Mutations in a minibinder designed against a UPF0225 protein

The target is a UPF0225 protein from Oceanospirillaceae.

Target sequence: MIKAQPLSNIPKSSEPCPCGSNKAYSLCCAPYINGTKPATTAKALMKSRYTAYFIKDEHYLFNTWHPSSRPARLDLAKDQTQWQQLKILNTKRGKVTDKKGWVSFAAFYLDEQGNPGVLKEESMFVREAGCWLYHSGTFID

Starting sequence of the 71-residue minibinder: DREALLKYIAYVQMKLAELMAAATSEVEIEKLNMLIEAVNDSPEHFADDYGNPKEFDEYLKEFKEDVKAEQ

The predicted pose of the binder on its target:
């Protein structure tokens, strides 16, 4: 039996942003992902990167990943995770003038079989040459 | 609520203007310009990131300590 291939999850411009802000996608994460605006805080970058996982935008993920920790490749076409909801649990630093920031979150998903799961992580971000980058994360309870 | 957002942004802008008027170091002026640009670029995203007036006031305490440490 042939497994179903993942489909694009790109929201229409007026649909709610996958990041959970209750704003239209075009007014929330889309400008970051399409390169119109830089994310100016770790929290904004984290939310846009979640949205990039949701829509399977590998280019945005690679470009916002610190080179020292970035994987050689992402294969999101093989990723069967169905992201459902993002909740921000806490932030430490990561504001406009900071050089480091931490964002803790819970990302709820369904696996390939439709079973629910949650990924909880504290992600560390660094700002270099005016740009925020995801560096690394640790799973949390 | 757009009215609440505008009131908060006005509060932020007033506090930043007061700090800029008193600023004497290049480090502080540079950081204040970054904050001013951020609130002007996207008031709604700024509010999401910096919270309410109480949270912004707490951030400003941290900001002042950072300026001291970098001088």
């Amino acid at each position: 039996m042939i497994k179903a291939q993942p489909l694009s999850n790109i929201p229409k411009s007026s649909e709610p942003c996958p990041c959970g802000s209750n704003k239209a996608y075009s007014l929330c994460c889309a400008p970051y992902i399409n390169g119109t605006k830089p994310a100016t805080t770790a929290k904004a970058l984290m939310k846009s990167r979640y949205t990039a996982y949701f829509i399977k935008d590998e280019h945005y993920l690679f470009n916002t990943w610190h080179p020292s920790s970035r994987p050689a490749r992402l294969d999101l076409a093989k990723d069967q995770t169905q992201w459902q909801q993002l909740k921000i649990l806490n932030t430490k630093r990561g504001k406009v003038t900071d050089k480091k920031g931490w964002v803790s979150f819970a990302a709820f998903y369904l696996d390939e079989q439709g079973n629910p799961g949650v990924l909880k992580e504290e992600s560390m971000f660094v700002r270099e040459a005016g740009c925020w980058l995801y560096h690394s994360g640790t799973f949390i309870d | 609520d757009r009215e609440a957002l505008l009131k908060y942004i006005a509060y932020v802008q007033m506090k930043l203007a007061e700090l800029m008027a008193a600023a004497t170091s290049e480090v502080e002026i540079e950081k204040l310009n970054m904050l001013i640009e951020a609130v002007n670029d996207s008031p709604e995203h700024f509010a999401d990131d910096y919270g309410n007036p109480k949270e912004f006031d707490e951030y400003l305490k941290e900001f002042k300590e950072d300026v001291k440490a970098e001088q």

All structures and binding outcomes described here are computed, and none has been tested by experiment.

The first step gives the binder asparagine in place of Gln13 and phenylalanine in place of Tyr59. All told, this variant is predicted to bind far more weakly. Gln13, in helix 1, has no lasting contact with the target, whereas Tyr59, in helix 4, rests against target Lys95 and hydrogen bonds to Thr97. Phenylalanine lacks the hydroxyl for that bond, but the variant cannot be placed reliably on the target, and neither mutation can be singled out. The starting design remains the template, the best design so far on which each step builds.

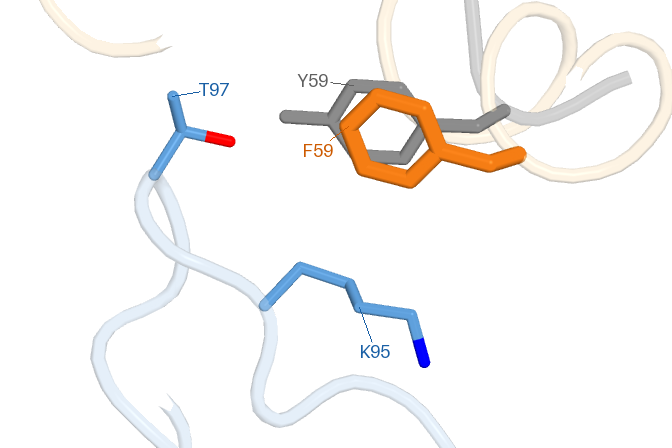
Phenylalanine in place of Tyr59 near target Lys95 and Thr97, with the old side chain gray, the new one orange and target residues blue. Dashes in these pictures mark polar contacts in a single prediction; only those that persist from model to model count as bonds in the text.

The next mutation is aspartate in place of Glu62, and the predicted outcome is a decline in binding. From helix 4, Glu62 lies against target Arg93 and forms a salt bridge with it. Aspartate keeps the charge but holds no steady contact, presumably because it is one methylene group shorter. Elsewhere, binder Leu35 gains packing against target Val96, while binder Tyr50 loses it.

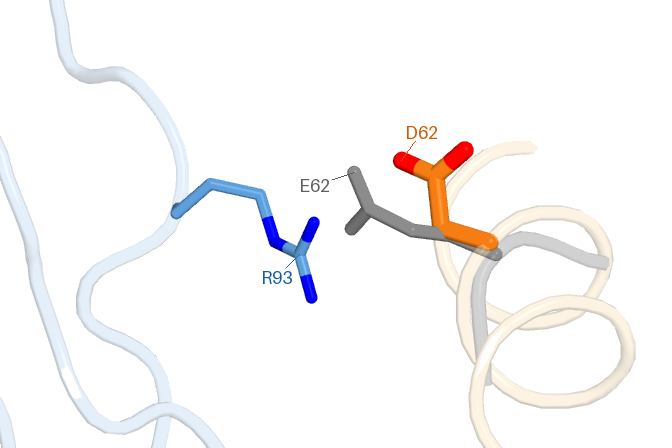
Aspartate in place of Glu62, with target Arg93.

With phenylalanine in place of Lys31, in helix 2, the binder loses affinity in the model. Both side chains lie against target Thr97, but the packing around target Val96 shifts, with binder Leu35 joining it and Ala38 and Tyr50 dropping out. A rigid ring may fit this loop less easily than a flexible lysine.

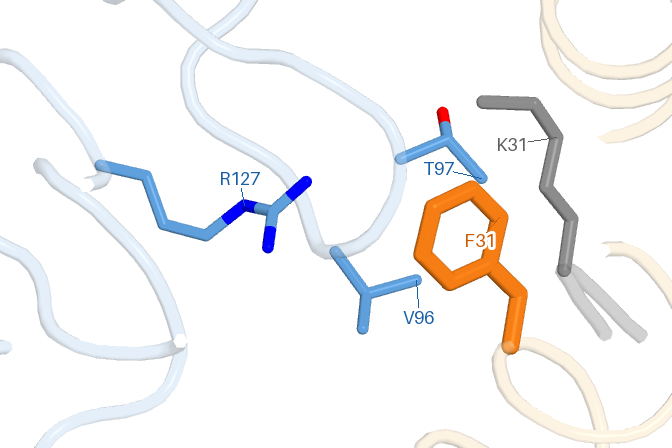
Phenylalanine in place of Lys31, with target Val96, Thr97 and Arg127.

A variant with arginine in place of Glu44 and aspartate in place of Glu62 is expected to bind much less strongly. No dependable model of the complex emerges. Glu44, in helix 3, only grazes target Lys23, but arginine there could bring positive charges together. This may add to the cost of Asp62, which on its own already loses contact with target Arg93.

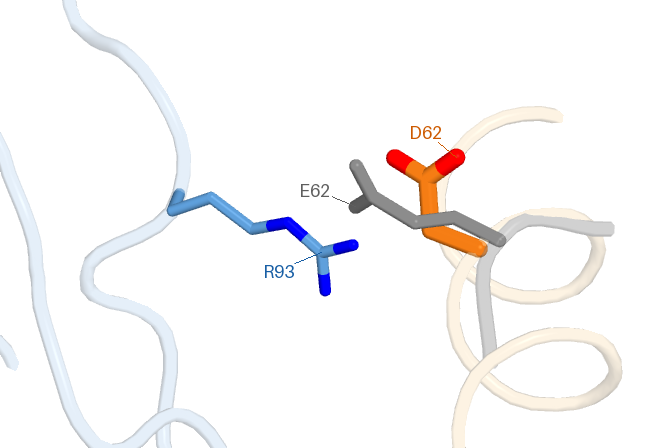
Aspartate in place of Glu62, overlaid on the template's pose beside target Arg93.

With serine in place of Asp49 and threonine in place of Glu62, computed binding is far weaker overall. In the template, Asp49 of helix 3 touches and hydrogen bonds to target Thr41, while Glu62 pairs with target Arg93. Both replacements are shorter and uncharged and might loosen these separate attachments together, although the variant's placement is too uncertain to show this.

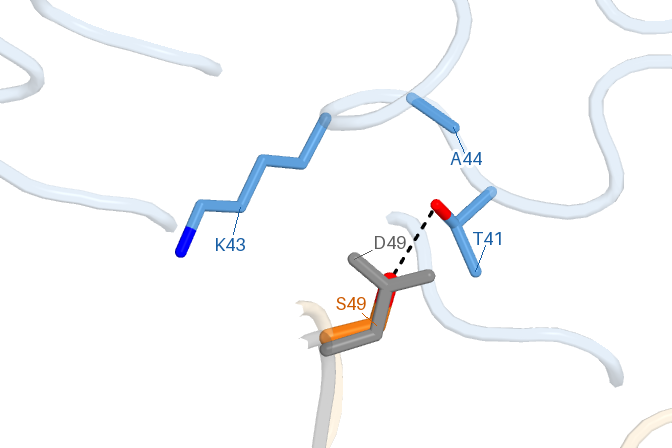
Serine in place of Asp49, with target Thr41, Lys43 and Ala44.

The next step alters helix 4, with glutamine in place of Glu62 and leucine in place of Phe63. The predicted outcome is a large improvement, and the variant becomes the template. Gln62 gives up the salt bridge but still lies against target Arg93, which suggests that reach matters more than charge here. Leu63 meets target Thr97, whereas phenylalanine had no stable contact.

The changes spread beyond that helix. Binder Leu35 now touches target Val96, binder Asp41 forms a salt bridge with target Lys37, and binder Tyr50 settles against target Thr41. Ala38 and Tyr50 of the binder cease to pack against Val96. The smaller leucine may let the helices seat more favorably, but the gain belongs to the two mutations jointly.

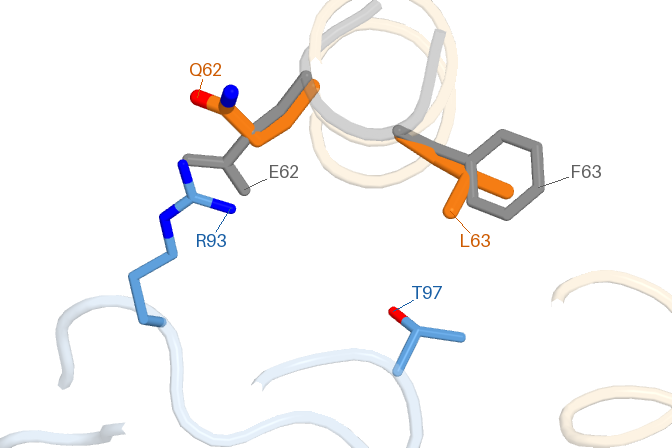
Glutamine in place of Glu62 and leucine in place of Phe63, with target Arg93 and Thr97.

Given asparagine in place of Asp48, the new template loses much of its predicted affinity. Asp48, in helix 3, forms a salt bridge with target Lys23 and a backbone hydrogen bond to target Lys43. Asparagine is almost the same size but neutral, and the variant has no well-defined binding position, so the negative charge appears to be important.

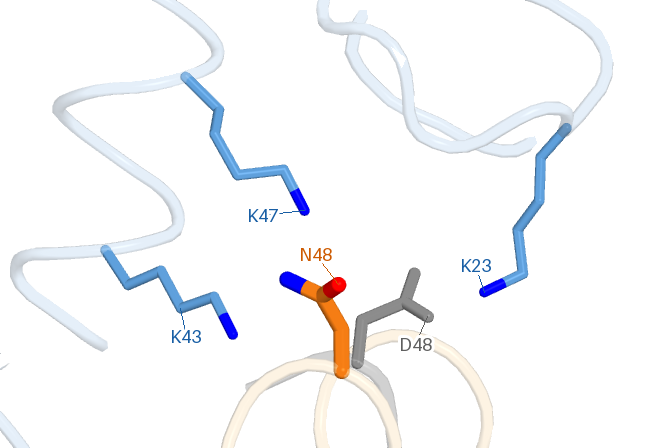
Asparagine in place of Asp48, overlaid on the template's pose near target Lys23, Lys43 and Lys47.

The variant with leucine in place of Lys31 and histidine in place of Tyr59 is expected to bind far less strongly. Leu31 still touches target Thr97, and His59 preserves both the packing against target Lys95 and the hydrogen bond to Thr97. Binder Ala38 and Tyr50 return to target Val96, and Tyr50 leaves target Thr41. This partly undoes the earlier rearrangement, but the contacts at the mutated positions do not explain so large a loss.

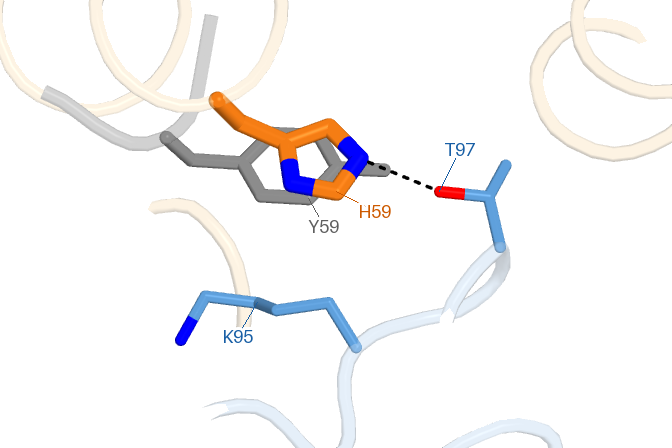
Histidine in place of Tyr59, with target Lys95 and Thr97.

Taken together, glutamate in place of Leu6 and phenylalanine in place of Tyr59 give stronger modelled binding, and both enter the template. Position 6, in helix 1, makes no persistent contact with the target before or after. Phe59 stays against target Lys95 without the hydrogen bond to Thr97, so that bond is dispensable in this background. No new contact accounts for the gain, which could come from either mutation. Phe59 was also part of the first step, but with a different partner mutation and template.

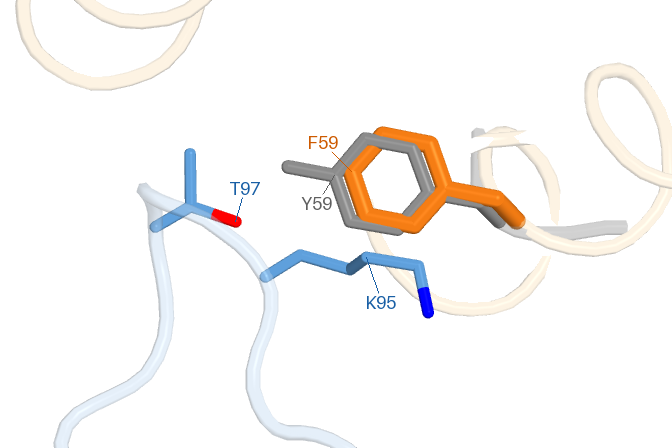
Phenylalanine in place of Tyr59, with target Lys95 and Thr97.

With glycine in place of both Lys31 and Ala38, the binder suffers a large loss of predicted affinity. In the template, Lys31 leans on target Thr97, while Ala38 has no regular partner on the target. The variant cannot be positioned with confidence. Glycine removes the side chain and favors helix formation poorly, so the pair may both cost a contact and destabilize helix 2.

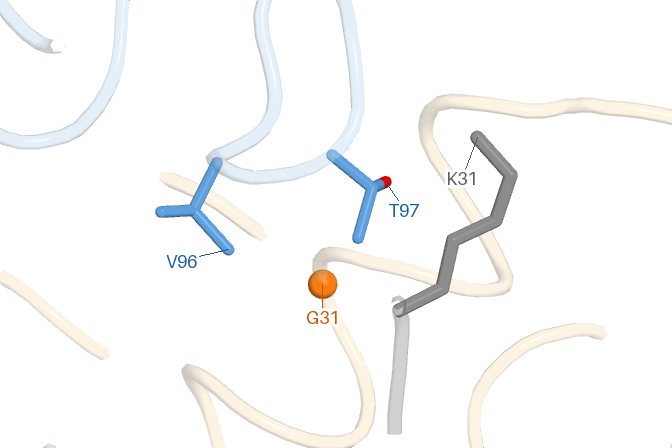
Glycine in place of Lys31, overlaid on the template's pose near target Val96 and Thr97.

The variant with glutamate in place of Pro53 is expected to bind more strongly, and it becomes the template. Neither residue at this helix 4 position engages the target steadily, so direct contacts offer no explanation. Releasing the backbone constraint of proline, or adding negative charge opposite a site rich in lysine and arginine, might help indirectly.

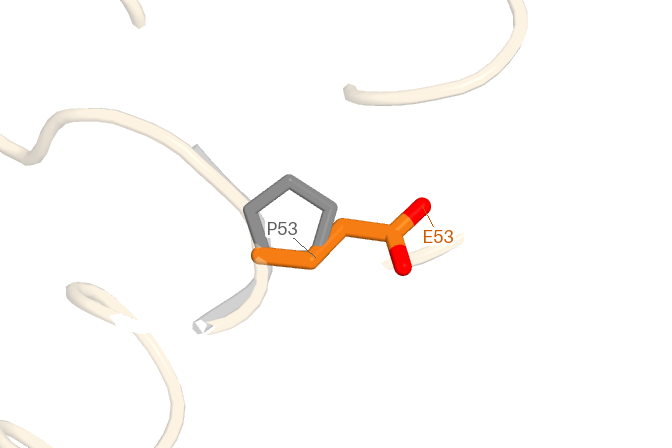
Glutamate in place of Pro53, with no target residue near enough to be drawn.

All told, histidine in place of Leu35 and glutamine in place of Asp49 make predicted binding far weaker. Leu35, in helix 2, offers a nonpolar surface to target Val96 and Thr97, and Asp49 hydrogen bonds to target Thr41. Histidine may be too polar for the former site, and glutamine may lack the charge or geometry for the latter. Without a reliable bound structure, both remain conjectures.

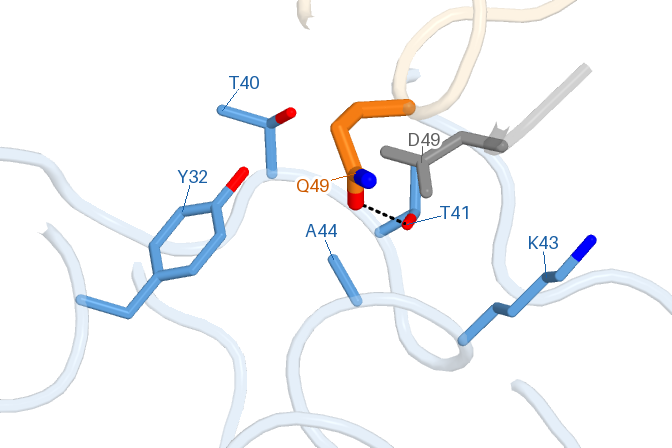
Glutamine in place of Asp49, with target Tyr32, Thr40, Thr41, Lys43 and Ala44.

Another step introduces arginine in place of His45 and glutamate in place of Gln62. The computed outcome is a steep decline in binding. His45, in helix 3, lies against target Tyr32 and hydrogen bonds to the backbone of target Leu27 and Cys28, an arrangement that a long, charged arginine may be unable to reproduce. Gln62 touches target Arg93, as glutamate did in the starting design. Suspicion therefore falls more on Arg45, but the variant yields no trustworthy pose and the mutations are not separated.

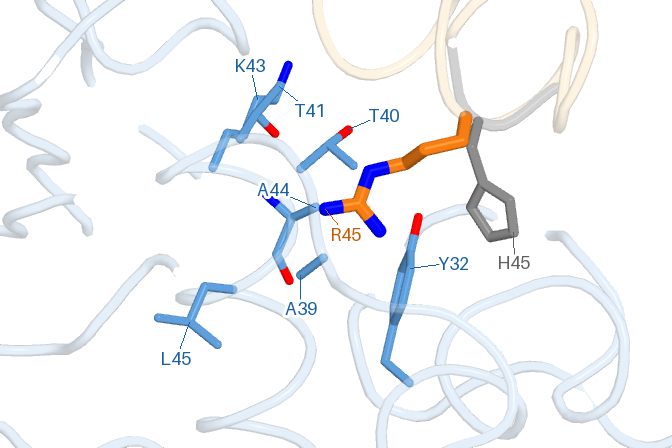
Arginine in place of His45, overlaid on the template's pose among target residues including Tyr32, Thr41 and Lys43.

With arginine in place of Leu63, the binder's modelled affinity drops sharply. Leu63 sits against target Thr97, whereas the variant finds no convincing position on the target. The likely difficulty is that a compact nonpolar contact gives way to a long, positive side chain beside a target loop that already carries Arg93 and Lys95.

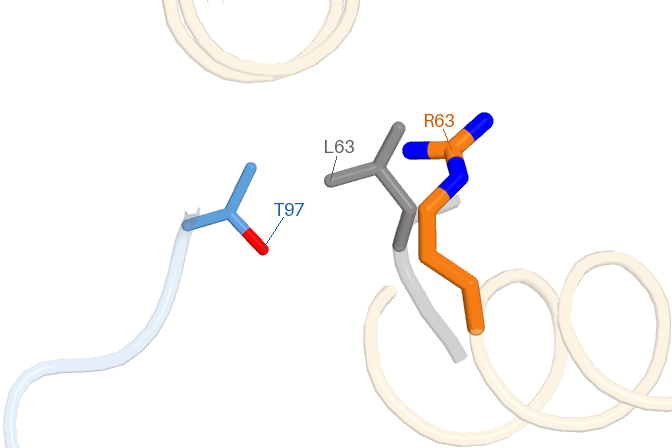
Arginine in place of Leu63, with target Thr97.

The variant with tryptophan in place of Asp66 is predicted to bind much less strongly. Asp66, in helix 4, forms a salt bridge with target Arg93 but also lies near the like charge of target Asp98. Tryptophan would remove both attraction and repulsion while adding considerable bulk. The bound arrangement becomes uncertain, and the lost pairing or the large ring seems to outweigh any relief.

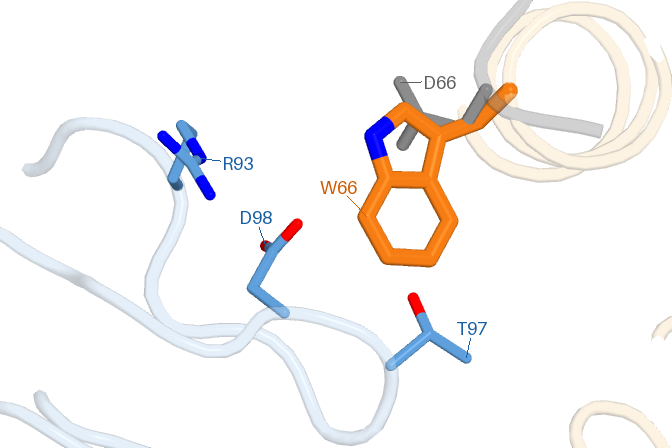
Tryptophan in place of Asp66, with target Arg93, Thr97 and Asp98.

With histidine in place of Lys31, computed binding is far weaker. His31 touches target Thr97 just as lysine does, so the contacts leave the loss unexplained. Alongside the phenylalanine, leucine and glycine variants, the result suggests that lysine's charge or long, flexible chain matters beyond this contact.

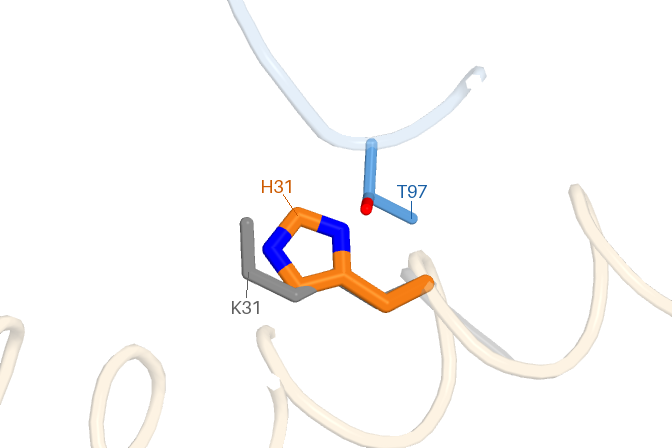
Histidine in place of Lys31, with target Thr97.

The best design overall carries glutamate in place of both Leu6 and Pro53, phenylalanine in place of Tyr59, glutamine in place of Glu62 and leucine in place of Phe63. It is predicted to bind far better than the starting design, and its interface is modelled with confidence.

Final sequence: DREALEKYIAYVQMKLAELMAAATSEVEIEKLNMLIEAVNDSPEHFADDYGNEKEFDEFLKQLKEDVKAEQ

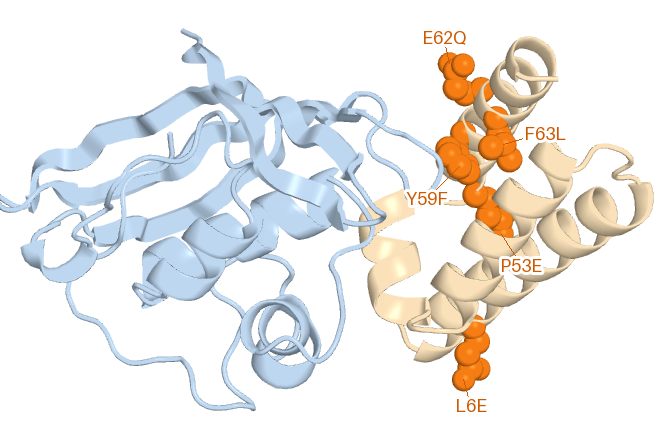
The whole final complex, with the target pale blue, the binder pale orange and side chains that differ from the start as orange spheres.

The predictions favor a binder that holds two regions of this target. At one, helix 3 supplies precise, largely polar contacts: a negative Asp48 for target Lys23, Asp49 for target Thr41, and His45 for target Tyr32 and the backbone of Leu27 and Cys28. Of these, only Asp48 is tested in isolation. Binder Tyr50 links the regions, touching target Thr41 and Lys95 and hydrogen bonding to the backbone of Val96.

At the other, the target loop from Arg93 to Asp98, the models favor aliphatic packing from binder Lys31, Met34, Leu35 and Leu63 around target Val96 and Thr97, and a phenyl ring at binder position 59 against target Lys95. Target Arg93 appears best served by a side chain of glutamine's length at binder position 62 and a carboxylate at 66. Glutamates at binder positions 6 and 53 accompany better predicted binding without steady contacts. The predictions argue against neutralizing Asp48, shortening residue 62, replacing Lys31 with a ring, and placing arginine at 63 or tryptophan at 66. On the weaker evidence of paired mutations, they also discourage glycines in helix 2 and changes to Leu35, His45 or Asp49.